Designing a nanobody against the thioesterase THEM4

The target is acyl-coenzyme A thioesterase THEM4 from Chloroflexota: MTSTPPDAAGGFGESGIDPTLFEQYCFGCGRHNPIGLHLGFARDGDGDDAGVVAYYTPRREDQGFPEVMHGGLLSLLLDEAMGWAMYADRLFAVTAKMELRYRRPVGVESTLTIRARITRQRGRRIEAEATITDEHGVPLVDANALFIRMSPDAEARALASFRASGAA

The starting nanobody, numbered sequentially rather than by an antibody scheme, is: EVQLQASGGGLVQPGGSLRLSCAASGIISKLNGMSWYRQAPGKQREVVATITRRGSTNYQDSVEGRFTISRDMAKNTVYLQMNSLKPEDTAVYFCNAEDLFKPYKDYWGQGTQVTVSS

Predicted complex (target, then binder):
Amino acid sequence: MTSTPPDAAGGFGESGIDPTLFEQYCFGCGRHNPIGLHLGFARDGDGDDAGVVAYYTPRREDQGFPEVMHGGLLSLLLDEAMGWAMYADRLFAVTAKMELRYRRPVGVESTLTIRARITRQRGRRIEAEATITDEHGVPLVDANALFIRMSPDAEARALASFRASGAA
Amino acid sequence: EVQLQASGGGLVQPGGSLRLSCAASGIISKLNGMSWYRQAPGKQREVVATITRRGSTNYQDSVEGRFTISRDMAKNTVYLQMNSLKPEDTAVYFCNAEDLFKPYKDYWGQGTQVTVSS
Repeated sequence: MTSTPPDAAGGFGESGIDPTLFEQYCFGCGRHNPIGLHLGFARDGDGDDAGVVAYYTPRREDQGFPEVMHGGLLSLLLDEAMGWAMYADRLFAVTAKMELRYRRPVGVESTLTIRARITRQRGRRIEAEATITDEHGVPLVDANALFIRMSPDAEARALASFRASGAA
Repeated sequence: EVQLQASGGGLVQPGGSLRLSCAASGIISKLNGMSWYRQAPGKQREVVATITRRGSTNYQDSVEGRFTISRDMAKNTVYLQMNSLKPEDTAVYFCNAEDLFKPYKDYWGQGTQVTVSS
């Protein structure tokens, strides 16, 4: 498998996210999925603008057109990041609508920075945004999405399911 | 070890109010989220309200608009304000906290009985 995000700190508390939550088979973030992307998210910032960040270097296997990352996988990176902006704060929601702007082609083998944050919450409607930038901060792809938060019982079951996947 | 102590239950008439408190013996900032559960005799325990570490709240449909979950970070305490109580709210109420740093670790308080009857 290609590189996963480096274990920047070697420690659980420096990322701000329980690393055992990645011990599962999700194609985006699961460390046990042998063909997955192995995204490792960490908290990004504090306060009301806080979100999550991950780093990813697209593999040859991620291509759409030659040497260019598949646009569908770019949408997956953004959706996963917005999901983790919620999961990191114990919010569990499903994507209702996602809108992307593809600004520039994304080459394989070039490290990307993926950031996401919640922009608005009203009842169970959660709005979020995410960006993919190159190593110089140049915007490559943007997304905005609407999510619908699960009921309290459904959230509790989702969290328990995450934890059970790691416990095995 | 974090211990949770729930209090504030009692007997009230329909339409009445109660405020439950859940005091934590440990540092609340090490908790990912806190919830109130309830369990009526012979029924499964259900989540009534949740408050996340950053203060986002979620409510069971049957209590939304009547119950309010809140917290006092200085006192390491979570509250459940219950207004417009109905007989179907009768249950033992439990507080629960989820550890931010220890996977698979929840903390549960002793229950407090709420009885809505006239």

All structures and binding effects here are computed, so treat them as plausible estimates rather than measurements.

Round 1 makes the substitution Arg54His in CDR2 of the starting design, our first template. The arginine forms a salt bridge with target Asp89 and hydrogen-bonds to the backbone of target Gly47. Predicted affinity decreases sharply. The variant has no reliable placement, probably because histidine is too short, and too seldom charged, to replace arginine.

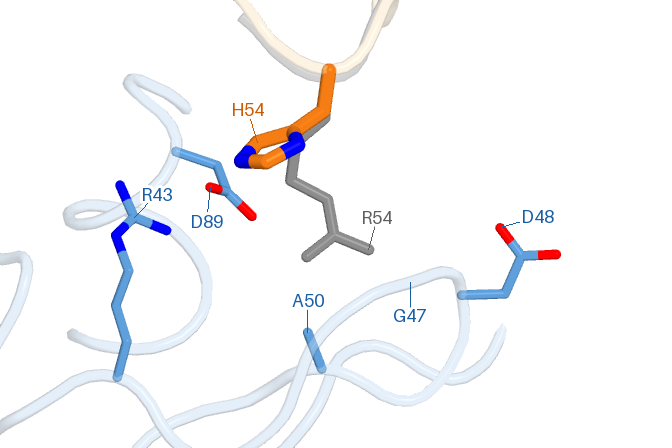
Arg54His overlaid on the template's pose near target Gly47 and Asp89, with the old side chain gray, the new one orange and target residues blue. Throughout, dashed lines are the polar contacts of just the one model drawn; a bond that most other predictions lack is treated as absent in the text.

Round 2 tries Tyr59Arg/Asp99Glu. The backbone of Tyr59 hydrogen-bonds to target Arg124, while Asp99 in CDR3 grazes target Arg163. Predicted binding is essentially unchanged, and the template stays. The pose shifts: Arg59 only brushes target Arg124 and Pro152, and Glu99 finds no lasting partner. Gains and losses elsewhere may cancel out.

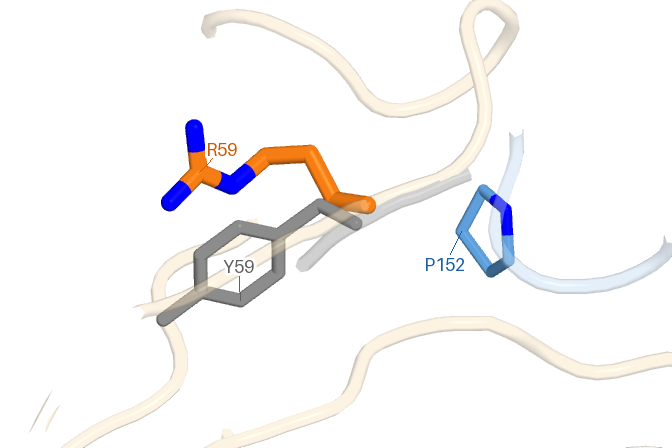
Tyr59Arg beside target Pro152.

Round 3 introduces Arg53Leu/Asn58Asp in CDR2. Arg53 lies near the like-charged target Arg43. Asn58 hydrogen-bonds to target Arg124, Glu155 and the Met150 backbone, and rests against Arg149 and Pro152. The pair ranks far worse, with no dependable binding mode. Asp58 would lose a hydrogen-bond donor and could repel target Glu155, but neither substitution is tested alone.

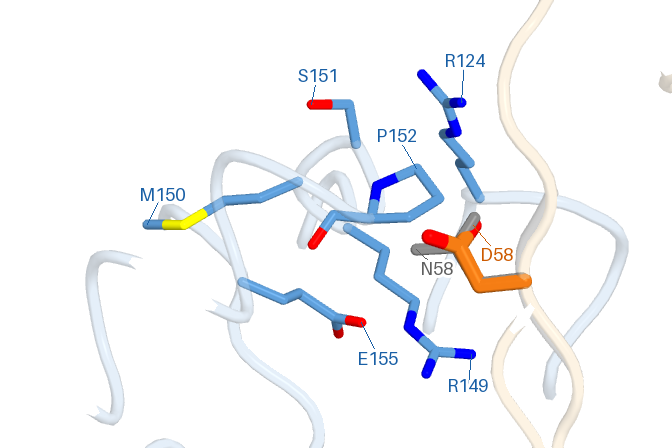
Asn58Asp overlaid on the template's pose among target Arg124, Met150 and Glu155.

Round 4 tests Tyr59Asn, at the CDR2 residue whose backbone binds target Arg124. This is a poorer predicted binder, and its position on the target is uncertain. Asparagine offers the same backbone groups, so perhaps a larger side chain helps hold them in place.

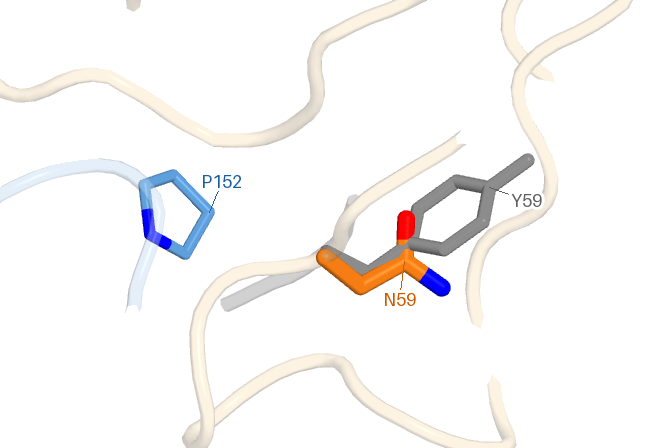
Tyr59Asn beside target Pro152.

Round 5 brings Tyr104His to CDR3. The tyrosine lies against target Arg163 and Ala167 and hydrogen-bonds to their backbones and that of Gly166. Predicted binding is improved, and this becomes the template. His104 gives up those hydrogen bonds and sits against target Thr20 and Arg163, where a smaller ring may fit more easily.

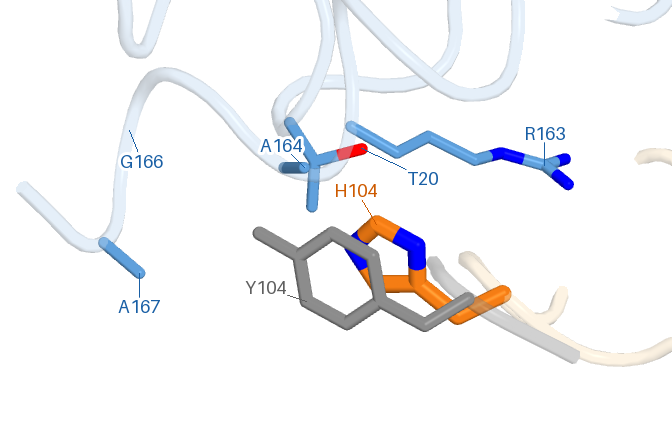
Tyr104His with target Thr20, Arg163, Gly166 and Ala167.

Round 6 makes Asp106Ser, at a CDR3 residue salt-bridged to target Arg163. The substitution is predicted to be damaging. Serine has no stable contact, and the template's bridge from binder Arg53 to target Asp89 also disappears. Binder Glu98 now pairs with target Arg163, apparently without making up for the lost charge.

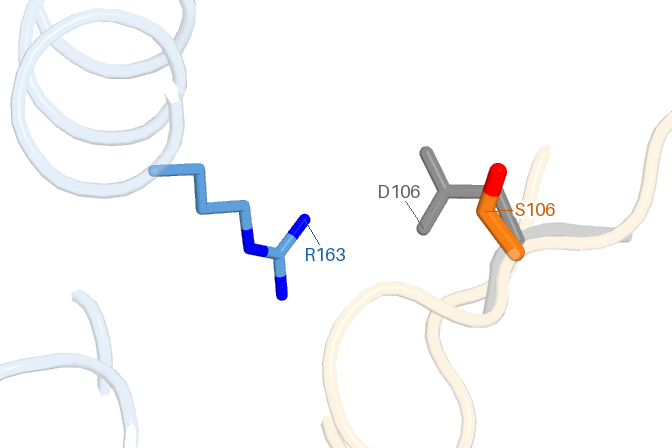
Asp106Ser beside target Arg163.

Round 7 moves to CDR1 with Asn32His, where the asparagine lightly touches target Ala88 and Arg90. The variant ranks about the same and is not kept. His32 leans on target Arg90, and binder Leu100 gains packing, but losses at binder Glu98, Pro103 and His104 may offset this.

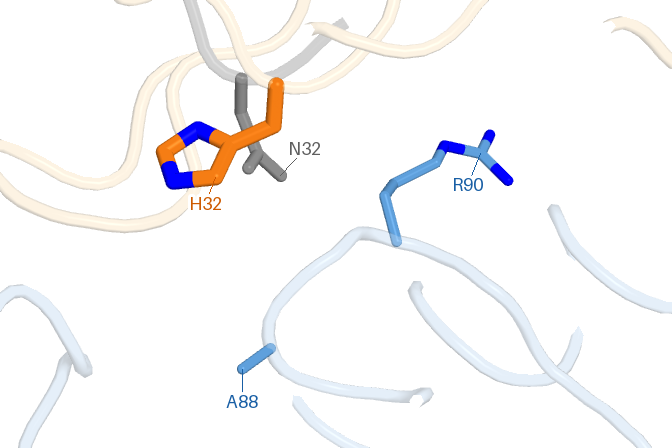
Asn32His with target Ala88 and Arg90.

Round 8 combines Asn32Arg/Thr57Pro. Asn32 skims target Ala88 and Arg90, and the Thr57 backbone in CDR2 hydrogen-bonds to target Arg149. Predicted binding is greatly reduced, and no trustworthy pose emerges. Arginine could repel target Arg90, proline could distort CDR2, or both.

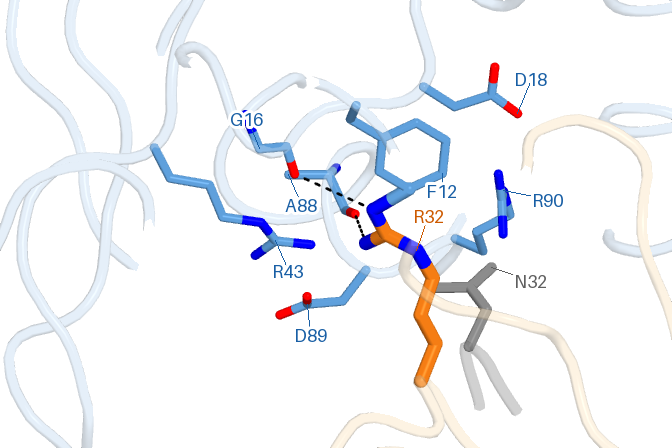
Asn32Arg near target Ala88, Asp89 and Arg90.

Round 9 tries Tyr59Phe, removing the hydroxyl from the residue whose backbone meets target Arg124. The change is predicted to be tolerated, with no clear gain, so the template stays. The backbone bond survives, and CDR3 picks up contacts with target Gly11 and Phe12. Taken with the arginine and asparagine variants, this suggests that size matters more here than the hydroxyl.

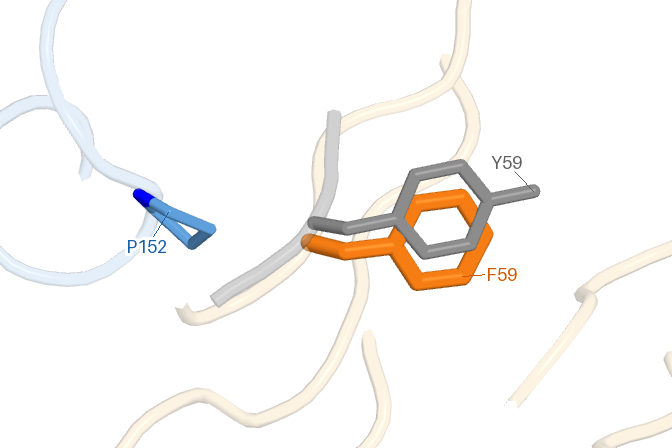
Tyr59Phe beside target Pro152.

Round 10 tests Pro103Leu in CDR3, where proline rests on target Asp18 and Pro19. Predicted affinity decreases. Leucine contacts target Arg163 instead, binder His104 leaves target Thr20, and binder Arg53 loses its bridge to target Asp89. Proline's rigid ring probably helps shape this loop.

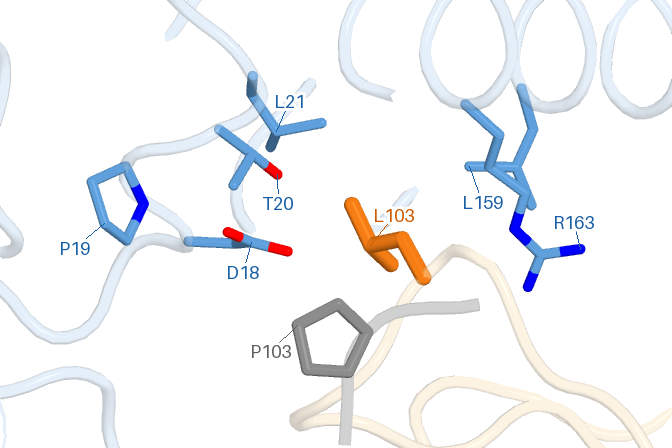
Pro103Leu with target Asp18, Pro19 and Arg163.

Round 11 makes Arg54Thr, replacing the arginine that lies against target Asp89 and pairs with its charge. The result is a much poorer predicted binder that cannot be placed reliably. Like histidine, threonine presumably lacks the reach and charge for this acidic patch.

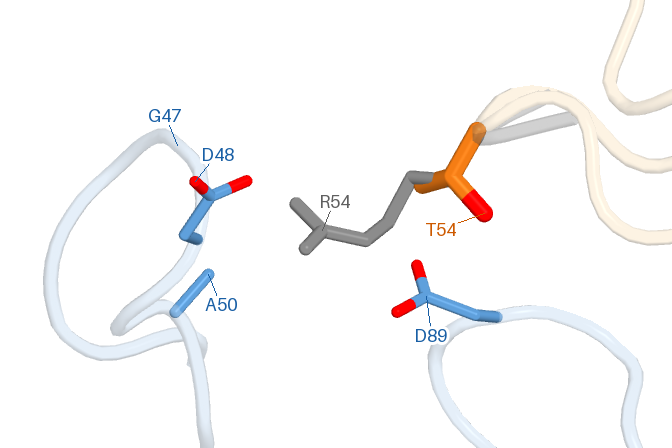
Arg54Thr overlaid on the template's pose near target Asp48 and Asp89.

Round 12 introduces Glu98Asp/His104Asn in CDR3. Glu98 forms a salt bridge with target Arg90, and His104 touches target Thr20 and Arg163. The pair is predicted to be advantageous, and both enter the template. Asp98 bridges target Arg90 and Arg163 and contacts Leu159, while the Asn104 backbone hydrogen-bonds to target Asp18. Binder Leu100 gains a backbone-to-backbone bond with that aspartate and settles against target Arg90 and Leu159. A better-seated CDR3 may outweigh the hydrogen bonds to target Arg124 lost by binder Asn58 and Tyr59, though neither substitution can be credited separately.

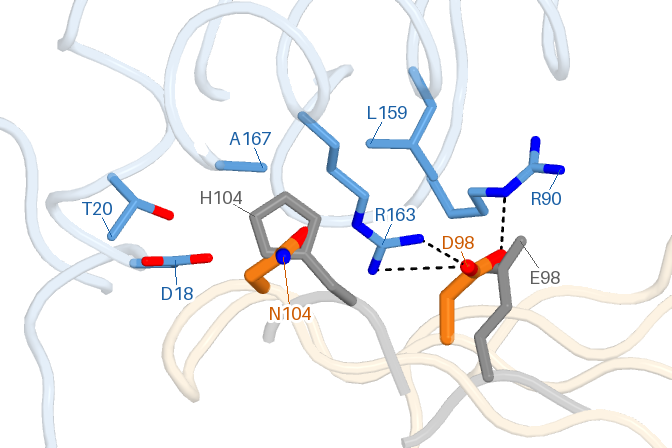
Glu98Asp/His104Asn among target Asp18, Arg90, Leu159 and Arg163.

Round 13 tries Gly33Arg in CDR1, where glycine only just reaches target Arg90. The variant ranks far worse and has no convincing pose. A bulky positive side chain probably crowds the interface or repels that arginine.

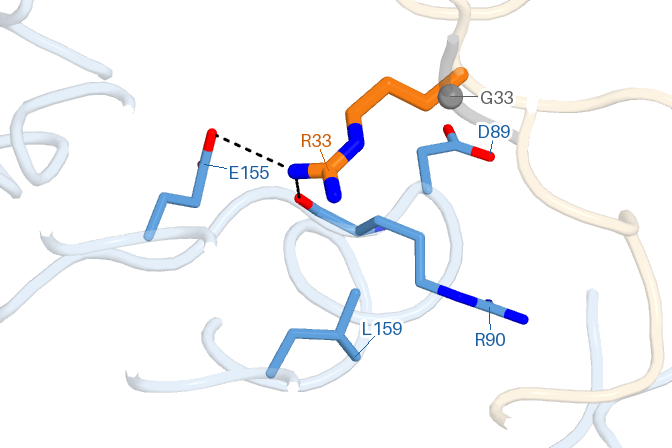
Gly33Arg near target Asp89, Arg90, Glu155 and Leu159.

Round 14 tests Arg54Tyr. In this template the arginine sits near target Arg43, hydrogen-bonds to the target's Asp48 backbone and bridges to its Asp89. Predicted affinity decreases steeply, leaving the binding mode unresolved. Since a large ring does not rescue the position either, arginine's charge and flexible reach seem to matter more than bulk.

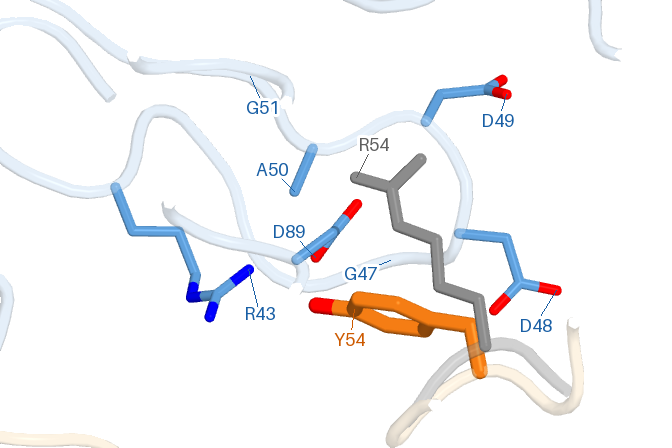
Arg54Tyr overlaid on the template's pose near target Arg43, Asp48 and Asp89.

Round 15 makes Phe101Gly in CDR3. The phenylalanine lies against target Ser15, Gly16, Ile17, Arg43 and Ala88. Predicted affinity increases, and the substitution is kept. Glycine merely brushes target Gly16 to Asp18, while binder Pro103 gains packing against target Asp18 and Thr20, and binder Arg54 stops packing against target Asp89. Removing the ring may let the loop settle, although the contacts alone do not explain the gain.

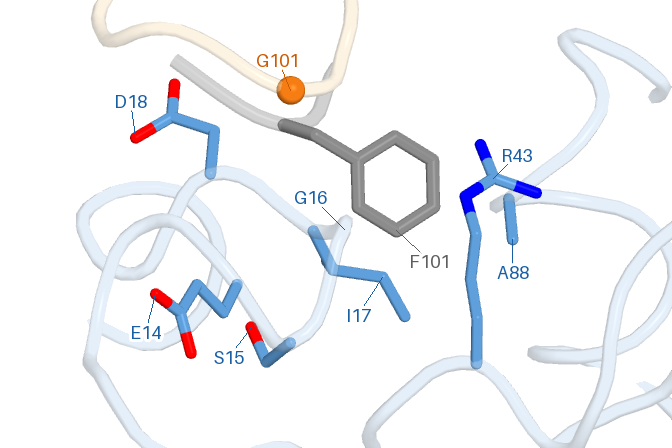
Phe101Gly with target Ser15, Gly16, Ile17, Arg43 and Ala88.

The best design carries Glu98Asp/Phe101Gly/Tyr104Asn, has a confidently modelled interface and is a far better predicted binder than the start: EVQLQASGGGLVQPGGSLRLSCAASGIISKLNGMSWYRQAPGKQREVVATITRRGSTNYQDSVEGRFTISRDMAKNTVYLQMNSLKPEDTAVYFCNADDLGKPNKDYWGQGTQVTVSS

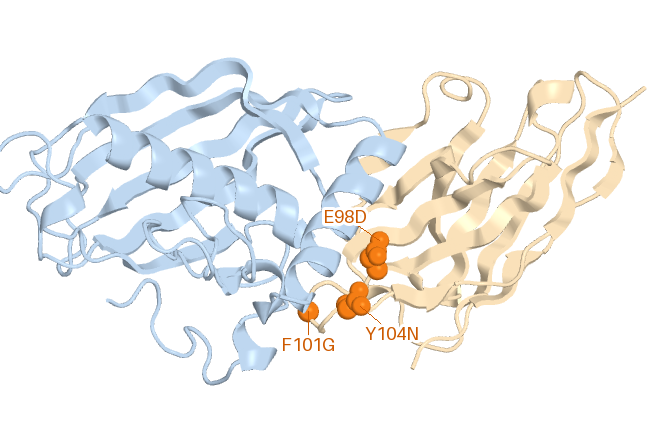
The final complex, with the target pale blue, the binder pale orange and side chains that differ from the start as orange spheres.

For this target, the predictions favor keeping the polar contacts of CDR2. Binder Arg54 faces the acidic patch at target Asp48 and Asp89, ending with a hydrogen bond to the Asp48 backbone. Binder Ser56 and Asn58, with the backbones of positions 57 and 59, supply hydrogen bonds to target Gln121, Arg124, Arg149, Met150 and Glu155, and either tyrosine or phenylalanine suits position 59. In the framework, Val47 lies against target Pro152 and Asp153 and Asp61 pairs with target Arg124, though neither is varied.

In CDR3, the predictions favor aspartates at 98 and 106 near target Arg90 and Arg163, leucine at 100 against target Arg90 and Leu159, glycine at 101, proline at 103 and a polar residue smaller than tyrosine at 104. They disfavor replacing binder Arg54, and placing arginine at 33, asparagine at 59, leucine at 103 or serine at 106. Arg53Leu/Asn58Asp and Asn32Arg/Thr57Pro are strongly disfavored as pairs.